# Substitutions in a minibinder against a HAD family hydrolase

Target, a HAD family hydrolase from Thermoplasmata: MNYIVEFEGTLADADGCFEKVFSEAFSQFGMPFEKERLKDYVSLPLDRLFSEYYTGCTCRFRDFMTMYIGLFDSHFGLITPMEENLSRVRELIRSGANVSVISGCYEMYVRRFLEKHGLSVQSVVSTDRTNGGIPDGTMLSMCLSDLHSEPGETVLISSDTRLKSIASEMGIRTD

Starting binder, 64 residues: SIEEKEIEVIREKMRVLYEIILIIVVKVMESEIGKKILDEAFDRLLEAKKQYDELEAEQERRKQ

Predicted starting complex, target first:
Amino acid sequence: MNYIVEFEGTLADADGCFEKVFSEAFSQFGMPFEKERLKDYVSLPLDRLFSEYYTGCTCRFRDFMTMYIGLFDSHFGLITPMEENLSRVRELIRSGANVSVISGCYEMYVRRFLEKHGLSVQSVVSTDRTNGGIPDGTMLSMCLSDLHSEPGETVLISSDTRLKSIASEMGIRTD
Amino acid sequence: SIEEKEIEVIREKMRVLYEIILIIVVKVMESEIGKKILDEAFDRLLEAKKQYDELEAEQERRKQ
């Protein structure tokens, strides 16, 4: 059995990191931060977020993205392992399962986390392999391709109801 | 198809450019050479993202 494992909300609790990063990024760029909208901020491709919320005339998206990357790197340590799921996935790998990790975080940080926690996976499919945004059907298809797996041979491990629904429509088994 | 292979090439290009940008921002940062490399990498990334969007839009039109 082959597995696709979501990073956020399954292997790692990234909520505190994202809250700090967006709060500080918005503050530095004079954008109004509303904590109750954090889920919306996280779900947008970064260029869409910038164009929607930045009202200044002098800053380029690349300046915002550069600052965002620096803030994310600074707060990466706030990302904590979700031990029960991490242990489960580690055991699946040890027993011979093939695993692809899917994430809205940049691949470099996902791989850094996996290395820190001793997970050796077949692939990582992150936002930097698409035009941004959170995991979607295109990214699930890329995971299947990387695993050389059919949907019916594949299980998605995720706490995200939206992603599970997409996976189910594609014939991927959900957990 | 040829279009699917073109999109895959662009995806790999974007992935590499993101990696370069992340490394420069985090580890190289303050030199004039570092800033020039960063600007070049952003120029290439933004062009690749534009090409990606155009190919996706073209695929969407053909499905209709």
């Amino acid at each position: 059995m082959n597995y696709i494992v979501e990073f956020e909300g399954t292997l790692a609790d990234a909520d505190g990191c994202f809250e700090k990063v967006f709060s500080e990024a918005f503050s530095q760029f004079g954008m109004p931060f509303e904590k109750e909208r954090l889920k919306d901020y996280v779900s947008l491709p970064l260029d869409r977020l910038f164009s929607e919320y930045y009202t200044g005339c002098t800053c380029r998206f690349r300046d915002f993205m550069t600052m965002y990357i620096g803030l994310f790197d600074s707060h990466f340590g706030l990302i904590t392992p979700m031990e029960e799921n991490l242990s489960r996935v580690r055991e699946l790998i040890r027993s011979g399962a093939n695993v692809s990790v899917i994430s809205g975080c940049y691949e470099m940080y996902v791989r850094r986390f996996l290395e820190k926690h001793g997970l050796s996976v077949q692939s990582v499919v992150s936002t930097d392999r698409t035009n941004g945004g959170i995991p979607d059907g295109t990214m699930l298809s890329m995971c299947l391709s990387d695993l050389h797996s059919e949907p019916g041979e594949t299980v998605l491990i995720s706490s995200d109801t939206r992603l599970k629904s997409i996976a189910s429509e594609m014939g991927i088994r959900t957990d | 198809s040829i279009e699917e292979k073109e999109i895959e090439v662009i995806r790999e290009k974007m992935r590499v450019l993101y990696e370069i940008i992340l490394i420069i921002v985090v580890k190289v940062m303050e030199s004039e050479i570092g800033k020039k490399i960063l600007d070049e990498a952003f120029d290439r990334l933004l062009e690749a993202k534009k090409q990606y969007d155009e190919l996706e839009a073209e695929q969407e039109r053909r499905k209709q």

The binder lays two helices across the site. The first meets a largely nonpolar patch on the target (Met65, Ile69, Tyr106, Met108) and the loop from Asp128 to Asn131. The second reaches target Arg60, Phe61 and Arg62, as well as Asn131.

All structures and binding verdicts here come from predictions, and none has experimental support. Each design is made from, and compared with, the best so far, called the template.

## Design 1: L46F/D53R

Binder Leu46 rests against target Phe61, and binder Asp53 hydrogen-bonds to target Asn131. What follows from an aromatic ring at 46 and a charge reversal at 53?

Result: Predicted binding is improved, and this becomes the template. Phe46 reaches both Phe61 and Arg62 of the target, while Arg53 forms a salt bridge with target Asp47. Binder Glu56 gains a hydrogen bond to Asn131 as Lys49 loses one. Either substitution could be responsible.

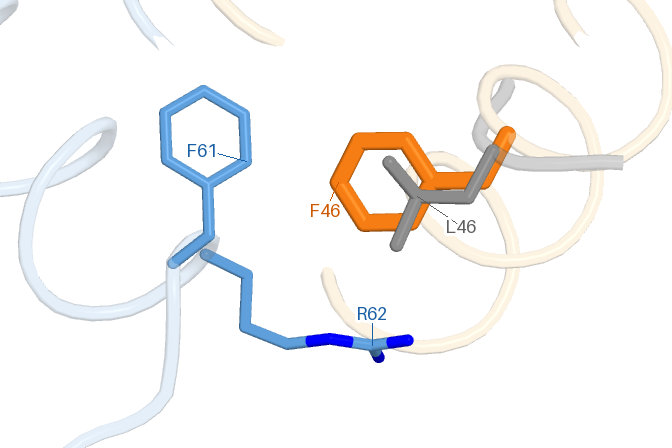
L46F beside target Phe61 and Arg62, with the old side chain gray, the new one orange and target residues blue. In every panel, a dashed line is a polar contact in that particular model; the text follows the consensus of the predictions, so the two can differ.

## Design 2: L22I

Binder Leu22 sits among target Ile69, Tyr106, Met108 and Tyr109. Does swapping it for its isomer matter?

Result: The substitution is expected to enhance affinity and is kept. Ile22 has the same neighbors, and elsewhere binder Glu12 gains a salt bridge to target Arg129. Isoleucine may fit the hydrophobic patch more snugly, though the contacts do not settle this.

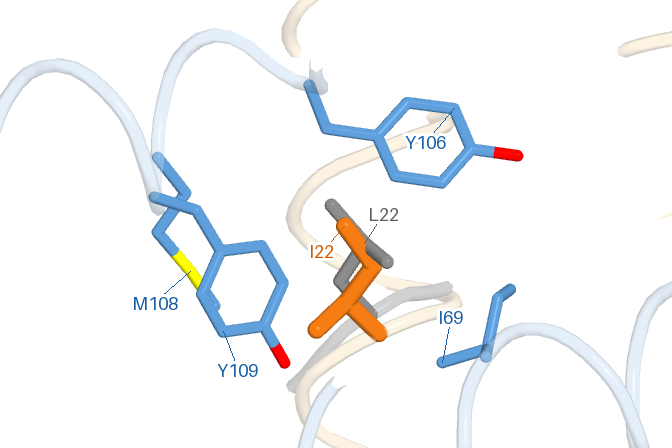
L22I among target Ile69, Tyr106, Met108 and Tyr109.

## Design 3: L38G/E56P

In the binder's second helix, Leu38 grazes target Thr66, and Glu56 lies at the edge of target Asn131 and Thr138. How do glycine and proline fare here?

Result: The predicted effect is strongly negative, with no reliable placement on the target, so the template stays. Glycine loosens helices and proline interrupts their backbone hydrogen bonds, so the damage is probably to the binder's own structure.

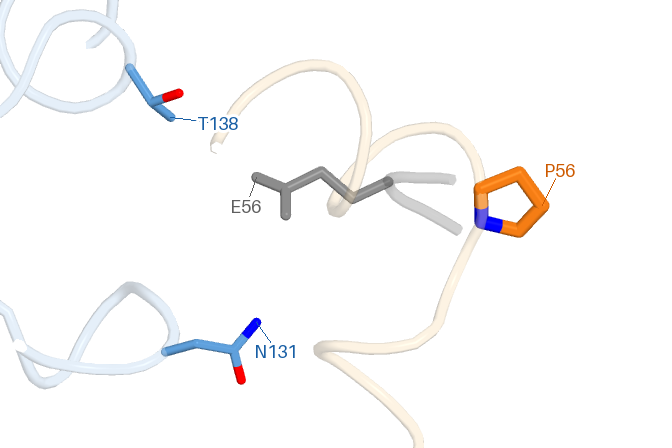
E56P overlaid on the template's pose, near target Asn131 and Thr138.

## Design 4: R15P/I22E/F42L/R53Y

Binder Arg15 touches target Glu107 and Arg129 and shares a backbone hydrogen bond with Asp128. Binder Ile22 occupies the hydrophobic patch, Phe42 covers target Arg62 and Met65, and Arg53 now leans on target Asn131. What happens when all four change?

Result: This is expected to be a far weaker binder, without a dependable pose, and is discarded. Proline within a helix and a charge among nonpolar side chains are both plausible causes, but neither is tested alone.

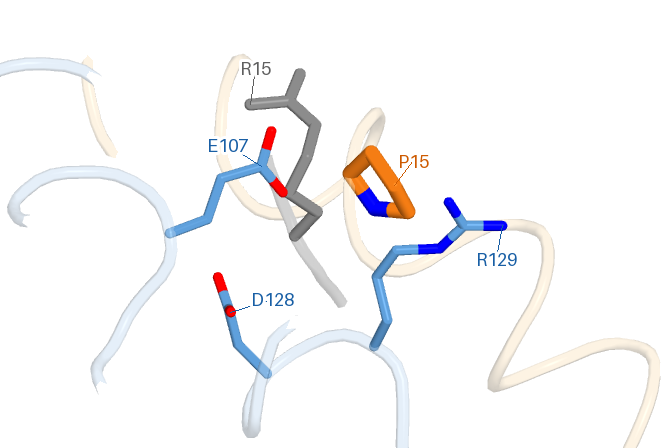
R15P with target Glu107, Asp128 and Arg129.

## Design 5: Y18H/E19F

Binder Tyr18 contacts target Met65, Tyr106 and Asp128, while binder Glu19 only brushes target Met108. What comes of a smaller ring at 18 and a new ring at 19?

Result: The modelled interaction gets stronger, and both substitutions carry forward. His18 gives up Met65 but hydrogen-bonds to the Asp128 backbone, and Phe19 covers target Glu107 and Met108. Binder Ile23 also reaches Met108, and Arg15 pairs with Glu107, although the Glu12 salt bridge goes. The new hydrogen bond, extra nonpolar burial and removal of an acid near Glu107 may all contribute.

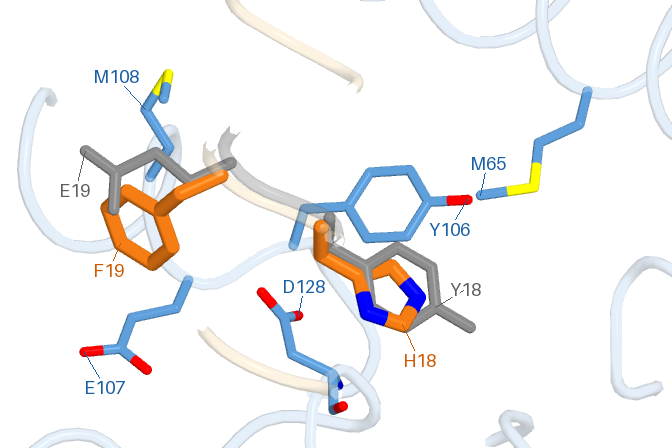
Y18H/E19F with target Met65, Tyr106, Glu107, Met108 and Asp128.

## Design 6: F19L/E56G

Binder Phe19 lies over target Glu107 and Met108, and binder Glu56 hydrogen-bonds to target Asn131. How does shrinking both affect the interface?

Result: The pair is expected to reduce affinity and is dropped. Leu19 keeps only Met108, binder Ile23 loses that same contact, and Gly56 makes no lasting contact. Thinner coverage of Met108 or a more flexible helix could account for it.

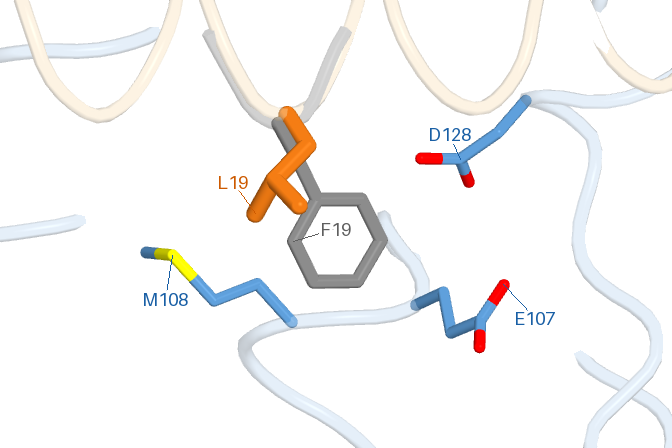
F19L near target Glu107, Met108 and Asp128.

## Design 7: L45V/K49H

Binder Leu45 skims target Met65, and binder Lys49 hydrogen-bonds to the backbone of target Thr130. What do valine and histidine do in their place?

Result: Predicted binding is reduced, so the template stands. His49 bonds to target Asn131 instead, Val45 makes no stable contact, and binder Met14, Arg15 and Ile23 lose some packing. Those losses on the other helix suggest a shift in how the binder sits.

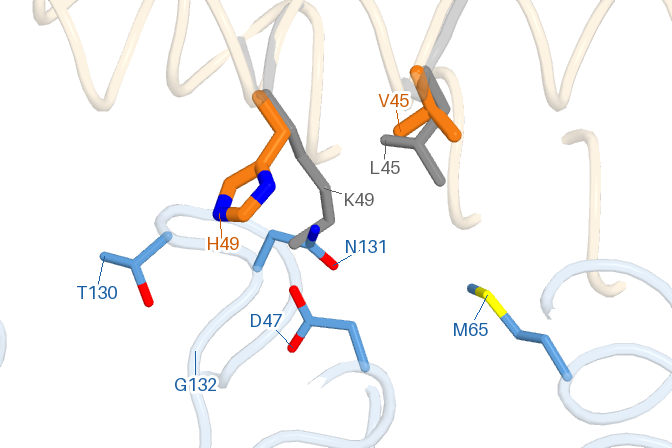
L45V/K49H with target Asp47, Met65, Thr130, Asn131 and Gly132.

## Design 8: R11D/M14Y

Early in the first helix, binder Arg11 lies against target Arg129 and Met142, and binder Met14 against target Arg129 and Thr130. What is the effect of a short acid and a bulky ring?

Result: The modelled interaction gets much weaker, no convincing pose emerges, and the design is set aside. Aspartate may be too short to replace arginine's packing, or tyrosine may crowd the loop.

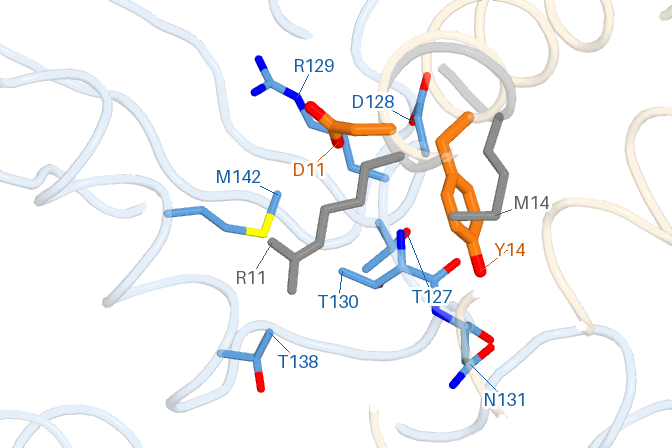
R11D/M14Y overlaid on the template's pose, with target Thr127 to Asn131, Thr138 and Met142.

## Design 9: L45E/R53K

Binder Leu45 has just a glancing contact with target Met65, and binder Arg53 rests on target Asn131. What happens if 45 gains a charge while 53 stays positive?

Result: Predicted binding is sharply reduced and the pose is uncertain, so neither is kept. Glutamate is the more drastic change and might disturb nonpolar packing within the binder, but lysine cannot be excluded.

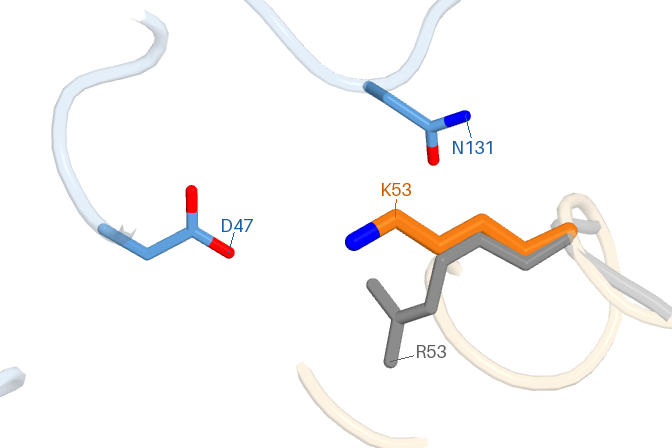
R53K overlaid on the template's pose, near target Asp47 and Asn131.

## Design 10: I23T/Y52F

Binder Ile23 touches target Met108, and binder Tyr52 lies along target Thr130 and Asn131. What follows when one gains a hydroxyl and the other loses one?

Result: The predicted effect is negative, and the template is retained. Phe52 keeps both contacts, but Thr23 scarcely reaches Met108, and binder Arg15 and Phe19 no longer press against target Glu107. This hints at loosening around Met108, without isolating I23T.

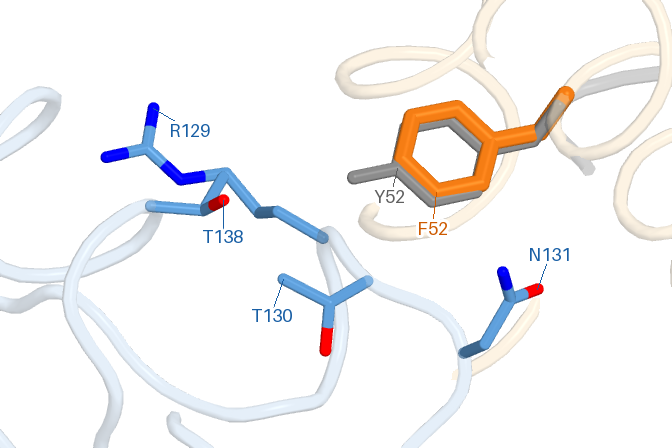
Y52F with target Arg129, Thr130, Asn131 and Thr138.

## Design 11: R11K/Y52L

Binder Arg11 meets target Arg129 and Met142, while binder Tyr52 covers target Thr130 and Asn131. How do lysine and leucine compare?

Result: Predicted binding is essentially unchanged, and the template stays. Lys11 keeps the same partners, consistent with a long side chain being what matters there. Leu52 only skims the loop, but binder Lys49 gains hydrogen bonds to Asn131, which may compensate.

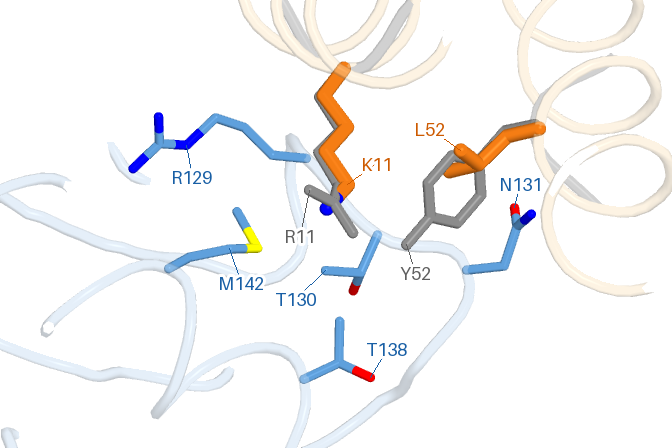
R11K/Y52L with target Arg129, Thr130, Asn131, Thr138 and Met142.

## Design 12: I22F/F42L/F46L/R53K

Binder Ile22 fills the patch beside target Tyr106, and binder Arg53 touches target Asn131. Binder Phe42 and Phe46 share target Arg62 and reach Met65 and Phe61, respectively. What does rearranging the rings, with lysine at 53, bring?

Result: These substitutions are expected to reduce affinity greatly and are not adopted. Phe22 misses Tyr106, Leu42 makes only faint contacts, and Leu46 loses Arg62. Lys53 pairs with target Asp47, but binder His18 and Asp39 lose their hydrogen bonds to Asp128 and Arg62. Extra bulk at 22 and too little at 42 may unseat the helices.

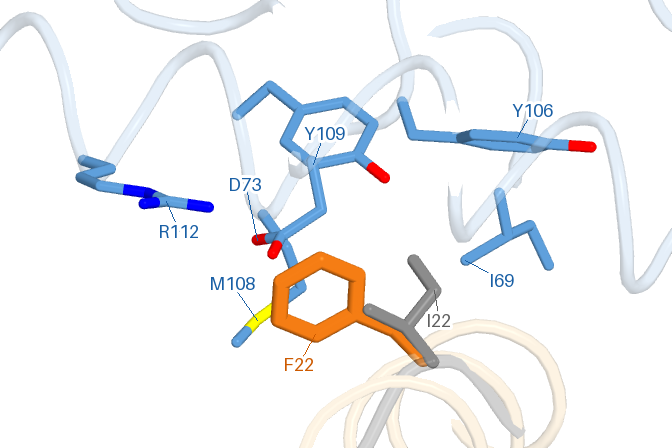
I22F with target Ile69, Asp73, Tyr106, Met108, Tyr109 and Arg112.

## Design 13: F42Y/F46L

Binder Phe42 contacts target Arg62 and Met65, and binder Phe46 contacts target Phe61 and Arg62. What if the first gains a hydroxyl and the second returns to leucine?

Result: The predicted effect is neutral, leaving the template in place. Tyr42 keeps its packing and adds hydrogen bonds to target Thr66 and the Arg62 backbone, while Leu46 retains only Phe61. A gain and a loss may cancel, or both may matter little.

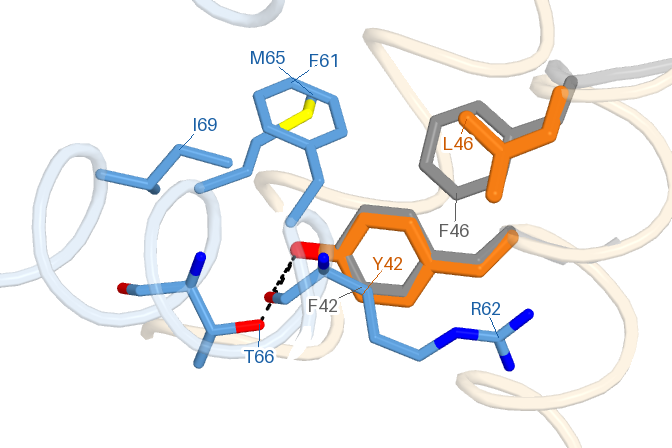
F42Y/F46L with target Phe61, Arg62, Met65, Thr66 and Ile69.

## Design 14: V25I/V26T/D39E/E56M

Binder Val25 touches target Thr66 and Ile69, and binder Val26 touches target Asp73. Binder Asp39 forms salt bridges with target Arg60 and Arg62, and binder Glu56 bonds to target Asn131. How do three modest changes combine with methionine at 56?

Result: This design is expected to be a stronger binder and becomes the template. Ile25, Thr26 and Glu39 keep their predecessors' partners, while Met56 gives up the hydrogen bond and grazes target Thr138. The contacts offer no clear explanation, though isoleucine adds nonpolar surface and threonine may suit an acidic neighbor.

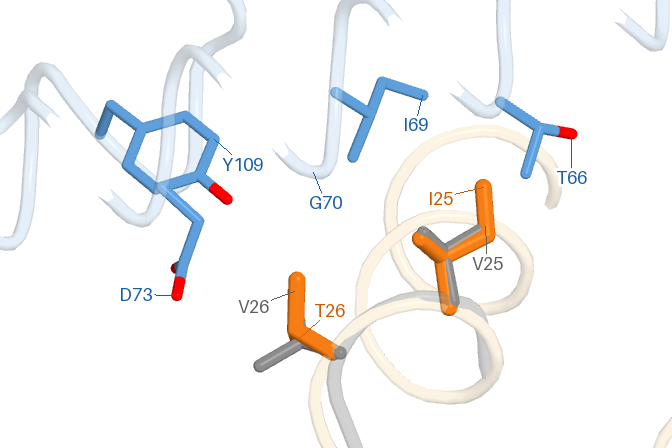
V25I/V26T with target Thr66, Ile69, Gly70, Asp73 and Tyr109.

## Design 15: R15A

Binder Arg15 forms a salt bridge with target Glu107 and a backbone hydrogen bond with Asp128, and lies near the target's positive Arg111 and Arg129. What does trimming it to alanine do?

Result: Predicted affinity holds about level, and the template keeps arginine. Ala15 touches only Arg129, which regains its salt bridge with binder Glu12, and binder Phe19 loses Glu107. Relief of charge repulsion and the restored bridge plausibly offset the lost contacts.

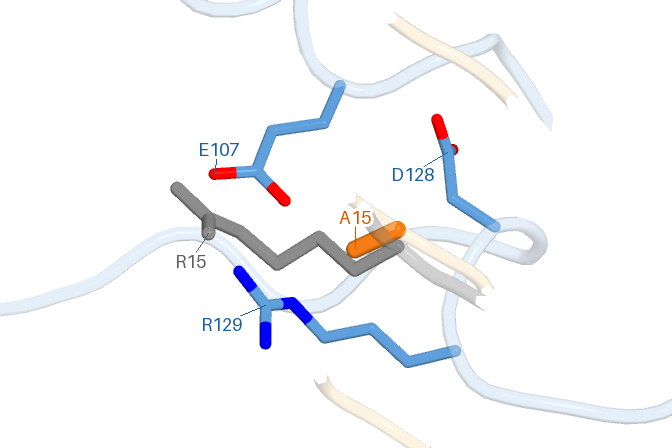
R15A with target Glu107, Asp128 and Arg129.

## Design 16: L45I/Y52T

Binder Leu45 lightly contacts target Met65, and binder Tyr52 spans target Thr130 and Asn131. How do two beta-branched residues perform here?

Result: The modelled interaction gets far weaker, and the pair is rejected. Ile45 has no persistent contact and Thr52 reaches only Asn131. Binder Arg15 and Lys49 lose their hydrogen bonds to the loop's backbone, and Arg53 leaves Asn131. Branching close to the backbone may strain the helix and disturb its fit to the loop.

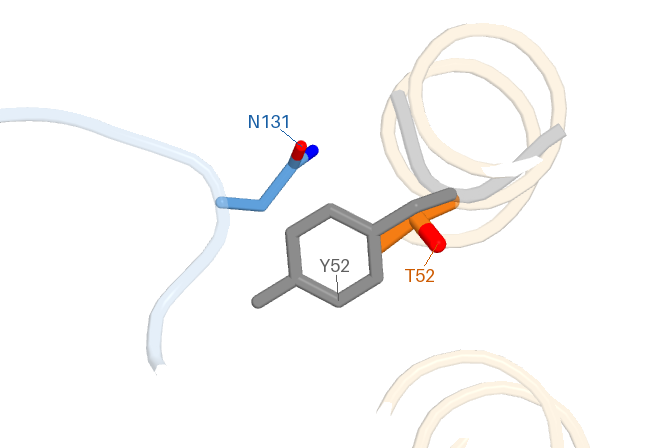
Y52T beside target Asn131, with the template overlaid on the new pose.

## Design 17: F19Y

Binder Phe19 covers target Glu107 and Met108. Does adding a hydroxyl make a difference?

Result: Predicted binding is about the same, so phenylalanine stays. Tyr19 has the same partners and adds no hydrogen bond, suggesting that the ring supplies the useful contact.

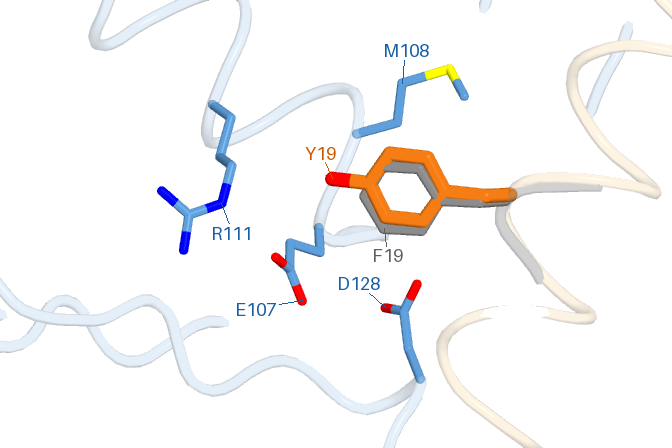
F19Y with target Glu107, Met108, Arg111 and Asp128.

## The final binder

Design 14 is the best overall, with a confidently modelled interface and much stronger predicted binding than the start. It carries Y18H/E19F/L22I/V25I/V26T/D39E/L46F/D53R/E56M.

Final sequence: SIEEKEIEVIREKMRVLHFIIIIIITKVMESEIGKKILEEAFDRLFEAKKQYRELMAEQERRKQ

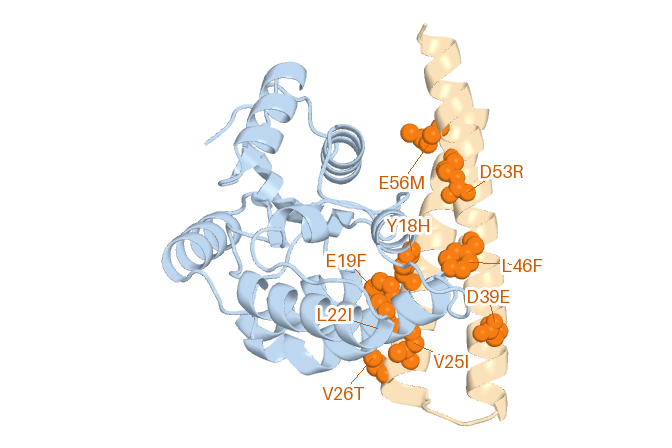
The final complex, with the target pale blue, the binder pale orange and side chains that differ from the start as orange spheres.

## What this target wants

The predictions favor nonpolar coverage of target Ile69, Tyr106, Met108 and Tyr109, using an aromatic ring at binder position 19 and isoleucine at 22, 23 and 25. Around target Arg60, Phe61 and Arg62, they favor acids at binder 39 and 43 and a ring at 42, with phenylalanine at 46 or leucine there alongside Tyr42.

Along the target's Asp128 to Asn131 loop, the favored binder has His18 and Lys49 bonding to the backbone, with packing from Met14, Arg53, a long basic residue at 11 and a sizable side chain at 52. Position 15 accepts arginine or alanine.

The predictions argue against glycine or proline within the helices, an acid or a ring at 22, leucine at 42, and replacing Leu45 despite its slight target contact. These cautions all come from combined substitutions, so the role of each remains an inference.